Target, a response regulator receiver protein from Nitrospiraceae: MVLSILVVDDSKTARFMLKKELLSIITGKDVVFTDGASGKEALDMCLNNKYDVIFLDLTMPDMTGYNVLETLQKQGVKTNTIVVSADIQPGVEEKVKTLGAIGYCKKPFSRQVLVTLLEGNNLL

Starting design, a 75-residue minibinder: SEEEEEEEKEIKEYRKEALKLLKELENDPENPAPALVRELKKGAGKATLQEYKLYVKFLKEQLEDNRKKRERRRQ

Backbone model:
Amino acid sequence: MVLSILVVDDSKTARFMLKKELLSIITGKDVVFTDGASGKEALDMCLNNKYDVIFLDLTMPDMTGYNVLETLQKQGVKTNTIVVSADIQPGVEEKVKTLGAIGYCKKPFSRQVLVTLLEGNNLL
Amino acid sequence: SEEEEEEEKEIKEYRKEALKLLKELENDPENPAPALVRELKKGAGKATLQEYKLYVKFLKEQLEDNRKKRERRRQ
Repeated sequence: MVLSILVVDDSKTARFMLKKELLSIITGKDVVFTDGASGKEALDMCLNNKYDVIFLDLTMPDMTGYNVLETLQKQGVKTNTIVVSADIQPGVEEKVKTLGAIGYCKKPFSRQVLVTLLEGNNLL
Repeated sequence: SEEEEEEEKEIKEYRKEALKLLKELENDPENPAPALVRELKKGAGKATLQEYKLYVKFLKEQLEDNRKKRERRRQ
């Protein structure tokens, strides 16, 4: 079975580091990664394709991850989105879950947190 | 089996390419993340085929970006 994962972050290195960690965790399946480098790219991809899980950064120069989640929710598009964010302000996790995210991971992310999120969503 | 031998051959080919590209990027003055490259070198001797394919793709993109930076400076 092939797992299709969208990784959205404006930093190529950040996307690589997350993908590297995910491959160390997901060992029993083939994984196909798709890169989104902006919020607008992510929105277009989510409107036109389906992914088993989406990792979405909140801070991007064109459009925030909040705006991406908001727009998808308003258009009735359901996604399995896990938010990855360096934002430590209170209420970030609650906000993204209200906007339809299925999980939240603070940067710098840990393997244990990623394993818990993937297992909890039947992705392992 | 023949399938296992083919997969092992493919892993060795990608590992060799990844190690070559890591060395090229480490020695490139335009290297944007020298600590990352050093970390990847330590682990690149033992990785899965999917990991090696990921490394090769990332490293080729970084080296290409560096080539483009050098070309722009000539203009």

The site comprised a helical face of the target, bearing K12, T13, F16, M17, K19, K20 and L23, and the strand residues V31, F33 and D35. At the start, binder helix 2 laid L36 and L40 against target F16, while helix 3 ran along the site from Q50, near target L23, to D65, paired with target K12. All structures were computed rather than measured, and every statement about binding is a prediction resting on the score of a modeled interface.

Step 1 combined K23D in helix 1 with F58W in helix 3 and was predicted to stabilize the complex. Binder F58 had rested against target F16 alone; the larger indole kept that contact, reached target T13 and hydrogen-bonded to it. Binder Q50 lost a hydrogen bond to the backbone of target K29. Binder position 23 had no lasting target contact in either form, making the tryptophan the likelier source of the gain. Both swaps entered the parent sequence, the best design so far.

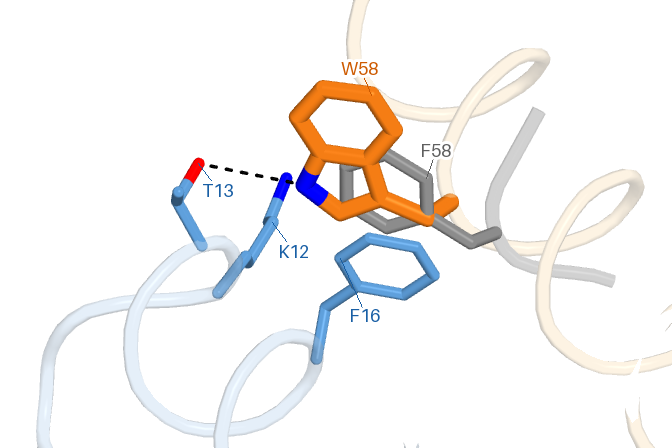
Binder swap F58W, with the old side chain in gray, the new one in orange, and target K12, T13 and F16 in blue. These views use one predicted model apiece and draw its polar contacts as dashes; some don't hold up in repeat predictions, and the text doesn't count them.

In step 2, E39I and W58Y had a negative predicted effect. Tyrosine still hydrogen-bonded to target T13 and lay against K12, T13 and F16, while binder position 39, in helix 2, made no steady contact before or after. Binder L36 slipped off target M17, but the contacts did not clearly explain the decline. Neither swap was kept.

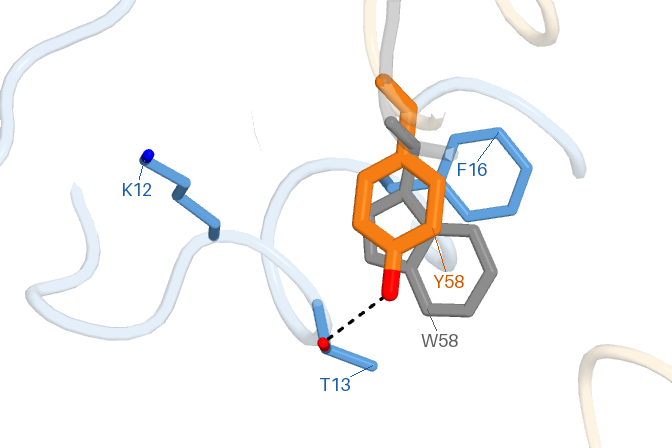
Binder swap W58Y beside target K12, T13 and F16.

Step 3 introduced A33H in a loop and E51L and Y55T in helix 3, and the result was superior by the score. Unlike alanine, binder H33 reached target T13 and formed a hydrogen bond. L51 kept the contact with target L23 and added K20, whose long aliphatic stem can suit a leucine, while the smaller T55 retained target F16 but released K20. Binder L54 exchanged target K20 for F33, and L36 lost target F16. The swaps could not be credited separately, and all three were carried forward.

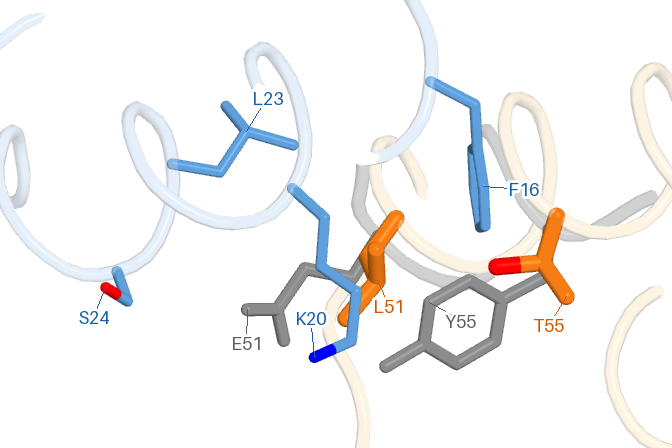
Binder swaps E51L and Y55T with target F16, K20, L23 and S24.

The swaps of step 4, E30D and P32E in the loop and R41 replacing lysine in helix 2 (K41R), were predicted to stabilize the complex. None of these binder positions held a steady target contact before or after, but L36 regained target F16. An indirect adjustment in the seating of helix 2 was one possible explanation. This variant became the parent sequence.

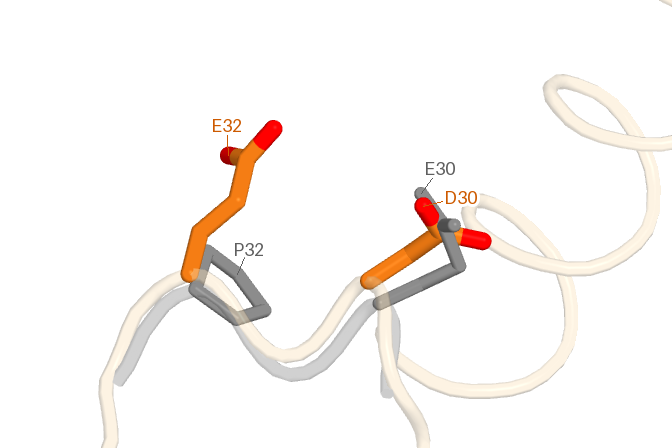
Binder swaps E30D and P32E, with no target residue near enough to be drawn.

Step 5, H33N with the reversion R41K, left the score essentially unchanged. Asparagine only grazed target T13 and lacked the hydrogen bond of histidine, and binder position 41 still had no steady partner. This suggested that neither that bond nor the arginine was essential. The parent sequence was retained.

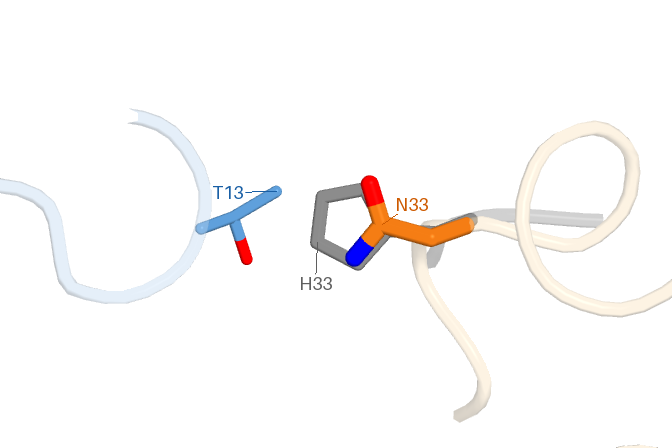
Binder swap H33N next to target T13.

Step 6 paired K12E in binder helix 1 with W58F and was inferior by the score. The helix 1 position engaged no target residue. Phenylalanine still met target T13 and F16 but had no donor for the hydrogen bond, a plausible cost. Binder L36 also lost target M17, L54 lost target F33, and a salt bridge that the parent sequence had between binder E39 and target K20 disappeared. The swaps were dropped.

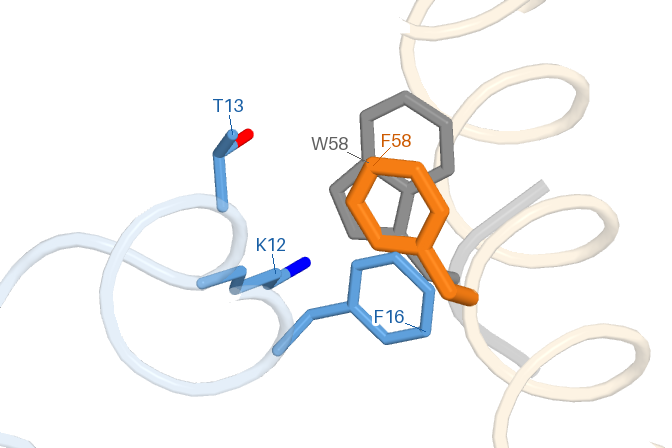
Binder swap W58F with target K12, T13 and F16.

For step 7, L36V, L40M and D65E, the predicted effect was strongly negative. The shorter V36 touched target M17 but no longer F16, whereas M40 kept target F16 and K20, and E65 kept the salt bridge to target K12. Binder T55 also left target F16, and E39 and L54 lost target K20 and F33, respectively. Thinner cover over the F16 ring may have been responsible, and the parent sequence stood.

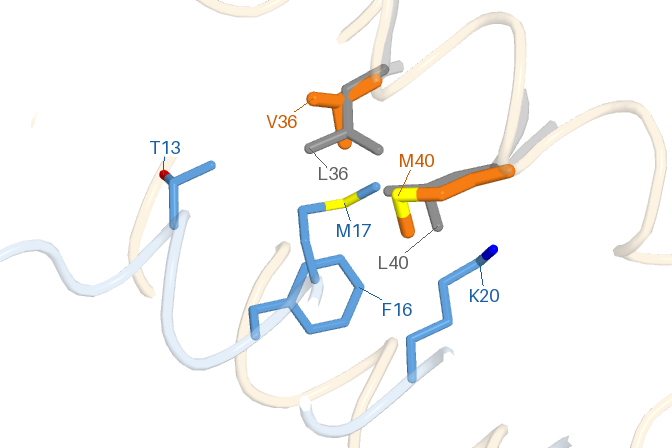
Binder swaps L36V and L40M facing target T13, F16, M17 and K20.

Step 8 made L40E, L51S and L54M, which together were predicted to destabilize the complex. Target K20 acquired a salt bridge from binder E40 and hydrogen bonds from S51 and T55, while losing its bridge to E39. Binder M54 lay against target K19, K20, L23 and F33 but missed F16, which leucine had covered. The new polar bonds apparently did not repay the loss of leucine packing, and the variant was discarded.

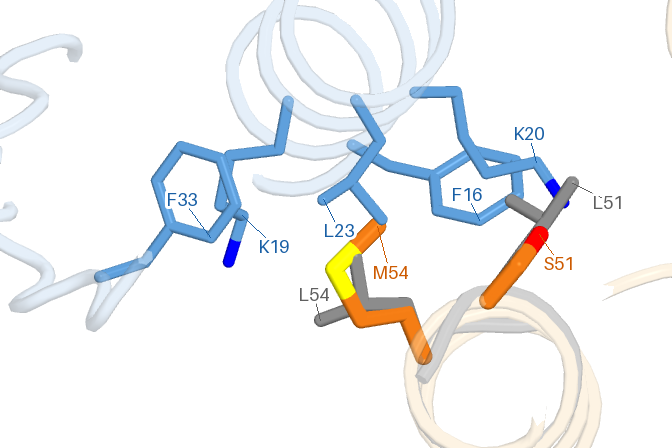
Binder swaps L54M and L51S among target F16, K19, K20, L23 and F33.

Step 9, with H33N, L54K and W58I, was far inferior by the score and was not kept. The binder could not be placed reliably, so its new contacts were unknown. H33N had been tolerated in step 5, which pointed toward the other swaps. Lysine would put a positive charge beside target K19, where leucine had also met F16, L23 and F33, and isoleucine would lack both the ring and the donor of tryptophan.

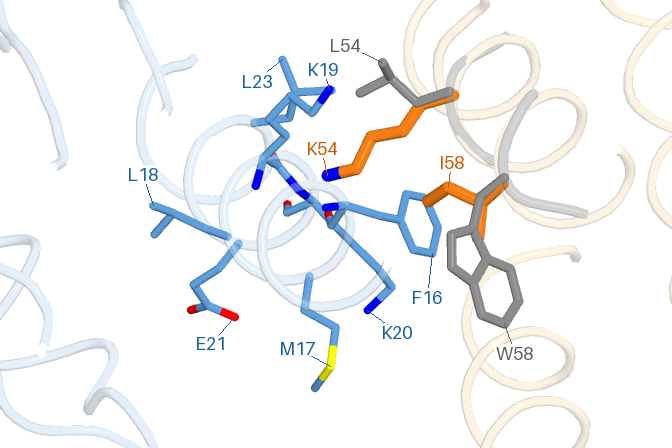
Binder swaps L54K and W58I, laid onto the earlier design's pose, with target residues including F16, K19, K20 and L23.

In step 10, L36K and K57E were predicted to destabilize the complex greatly. Binder K36 lay along target T13 and M17 but gave up F16. Reversing the charge at binder position 57 removed the salt bridge to target D35 and left no steady contact, as expected for an acid facing another acid. Either loss could have driven the result, and neither swap was adopted.

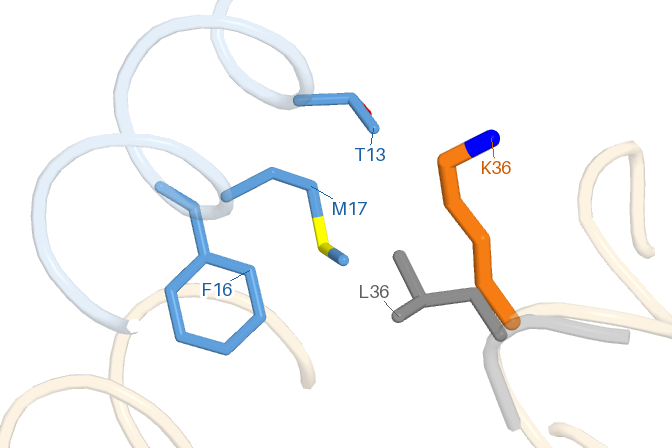
Binder swap L36K near target T13, F16 and M17.

Step 11 brought together Q50W, L54Y and W58D, with a strongly negative predicted effect. No trustworthy arrangement of the complex emerged. In the parent sequence, Q50 had hydrogen-bonded to the backbone of target V31, L54 had sat among largely nonpolar neighbors, and W58 had covered target T13 and F16. Crowding by the new rings or a carboxylate beside F16 were possible causes. The parent sequence was unchanged.

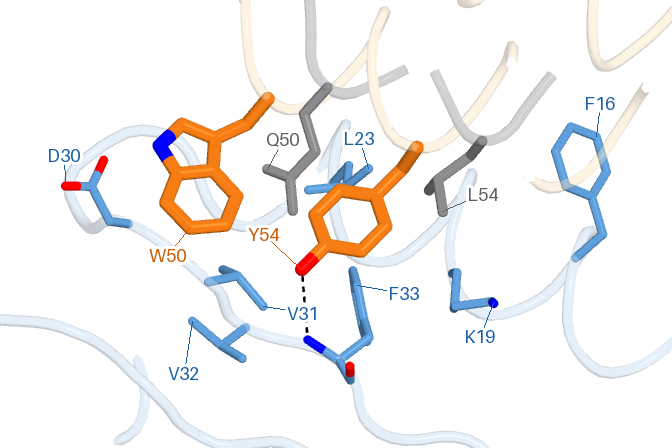
Binder swaps L54Y and Q50W with target residues including F16, K19, L23, V31 and F33.

The L40A and T55D variant of step 12 was markedly inferior by the score. Alanine merely brushed target K20, where leucine had pressed against both F16 and K20, and binder D55 traded target F16 for a salt bridge to K20. Binder L36 also lost target F16, E39 lost its salt bridge, and L54 shifted from target F33 to K20. As in step 8, a new ion pair seemed a poor substitute for nonpolar packing. Both swaps were rejected.

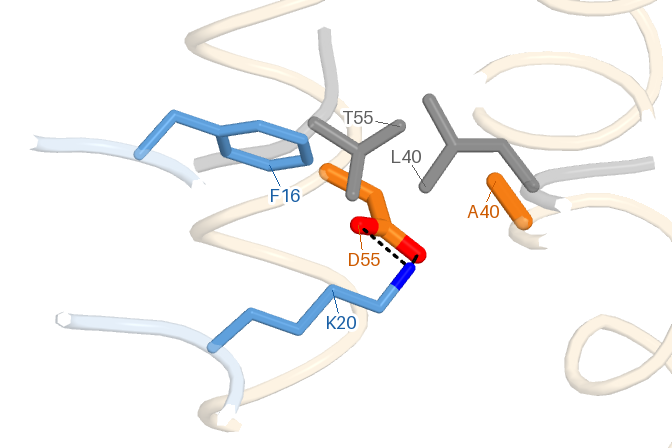
Binder swaps L40A and T55D beside target F16 and K20.

Step 13 applied H33L, Q50N and W58M, and a large destabilization was predicted. Neither L33 nor M58 could preserve the hydrogen bonding to target T13, although methionine still touched F16. Binder N50, a methylene shorter than glutamine, kept target L23 but lost the V31 backbone bond. Packing thinned at binder L36, L40 and L54, and E61 approached the like charge of target D35. A new hydrogen bond from binder Q62 to target K12 evidently did not compensate, and the variant was set aside.

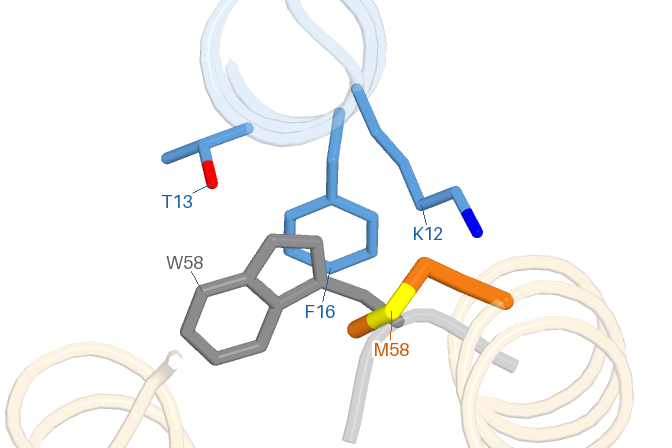
Binder swap W58M with target K12, T13 and F16.

The predicted effect of step 14, Q50W with E61Q, was strongly negative. The binding geometry was too uncertain to assign contacts. Binder Q50 had met target L23 and the V31 backbone, and E61 had rested on target K12. Both variants carrying Q50W lacked a reliable pose, hinting that an indole fitted poorly by the strand, though losing the charge near K12 could also have mattered. The parent sequence was kept.

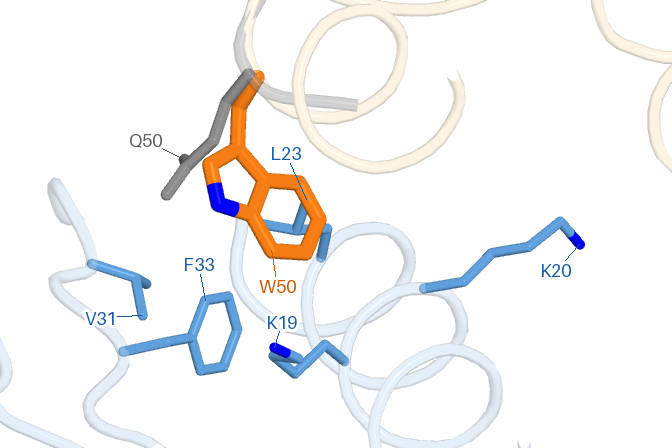
Binder swap Q50W, laid onto the earlier design's pose, with target K19, K20, L23, V31 and F33.

Step 15, comprising L36Y, T55W and E61D, was far inferior by the score. Each new side chain kept its predecessor's partners: Y36 met target F16 and M17 and added K20, W55 met F16, and D61 met K12. Elsewhere, binder E39 lost target K20 and L54 lost target F33. The larger rings may have disturbed the fit, but the contacts only partly accounted for so large a decline. None of the swaps was retained.

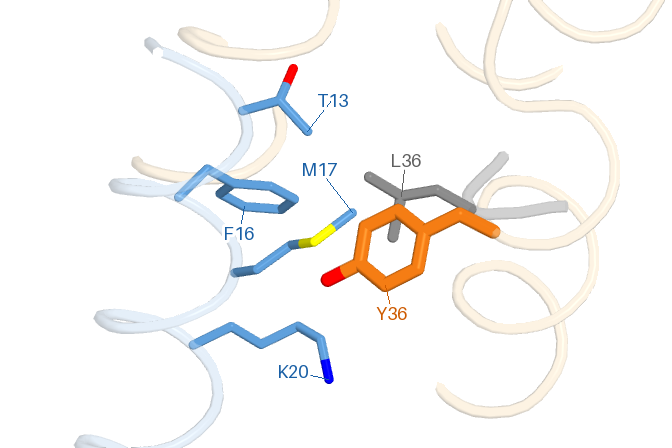
Binder swap L36Y facing target T13, F16, M17 and K20.

In step 16, L36S, E39Q and T55R were predicted to destabilize the complex severely and were not carried forward. Without a dependable model of the bound state, the causes could only be inferred. Serine would offer little nonpolar surface to target F16 and M17, glutamine could not maintain the salt bridge to target K20, and arginine would bring a positive charge near that lysine.

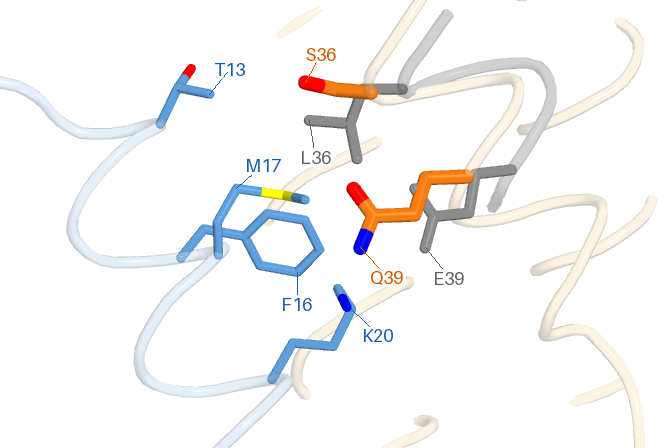
Binder swaps L36S and E39Q with target T13, F16, M17 and K20.

Step 17 combined E32R, W58Y and N66A, and the predicted effect was negative. Binder positions 32 and 66 had no steady target partners in either form. Tyrosine preserved the hydrogen bond to target T13 and the packing with T13 and F16, yet binder L36, E39 and L54 lost target F16, K20 and F33, respectively. With step 2, this suggested that the shape of the indole mattered beyond its hydrogen bond. The parent sequence stood.

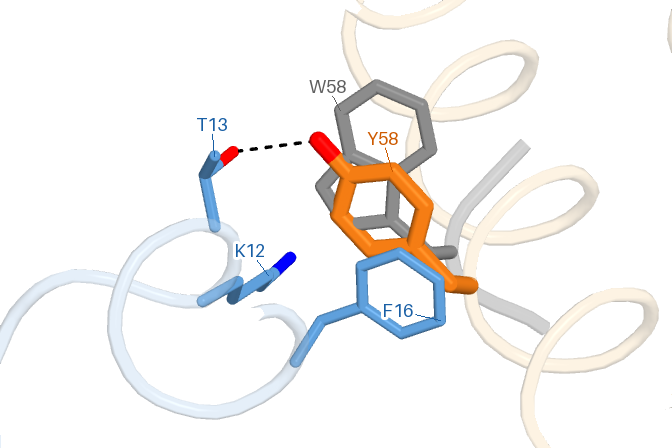
Binder swap W58Y near target K12, T13 and F16.

Step 18, E2K and A18M in helix 1 with W58F, was inferior by the score. Neither helix 1 position engaged the target. As in step 6, phenylalanine touched target T13 and F16 without a hydrogen bond, and binder L54 lost target F33; here E61 also left target K12. The recurrence with different accompanying swaps implicated W58F, and the variant was dropped.

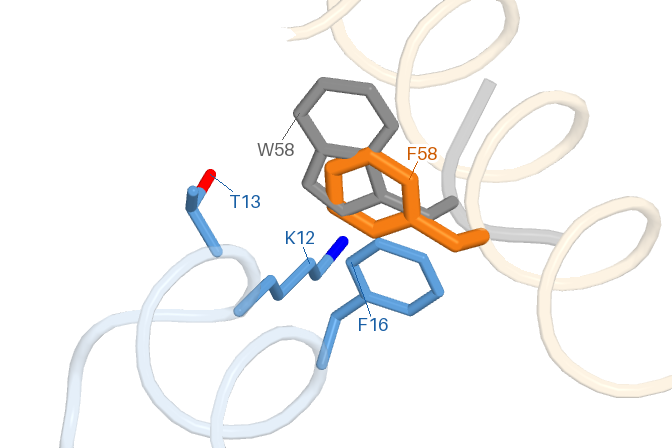
Binder swap W58F alongside target K12, T13 and F16.

The best design overall came from step 4 and was far superior to the start by the score, with a confidently modeled interface. It carried K23D, E30D, P32E, A33H, K41R, E51L, Y55T and F58W.

Final sequence: SEEEEEEEKEIKEYRKEALKLLDELENDPDNEHPALVRELRKGAGKATLQLYKLTVKWLKEQLEDNRKKRERRRQ

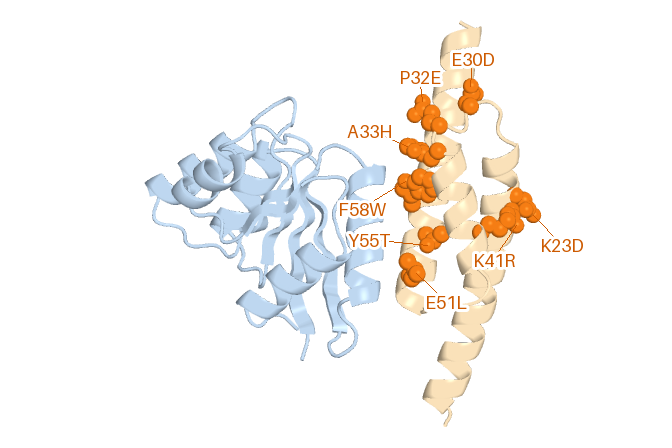
The whole final complex, with the target in pale blue, the binder in pale orange and the side chains that differ from the start as orange spheres.

The predictions favored a nonpolar core around target F16 with polar anchors at its edges, although every step changed several residues, so individual roles remained inferences. The favored core had leucines at binder positions 36, 40 and 54, another leucine at 51 against target K20 and L23, and a compact threonine at 55. At binder position 58, tryptophan offered both a broad ring and a hydrogen bond to target T13, and every variant replacing it scored lower. At the edges, the predictions favored binder Q50 reaching the backbone of target V31, K57 opposite target D35, E39 opposite target K20, and E61 and D65 near target K12. Binder H33 also bonded to target T13, but asparagine appeared acceptable there. The predictions disfavored variants that made the core leucines smaller, polar or charged, put bulky rings at binder positions 36, 50 or 54, reversed the charge at 57, or exchanged packing on target F16 for polar bonds to K20.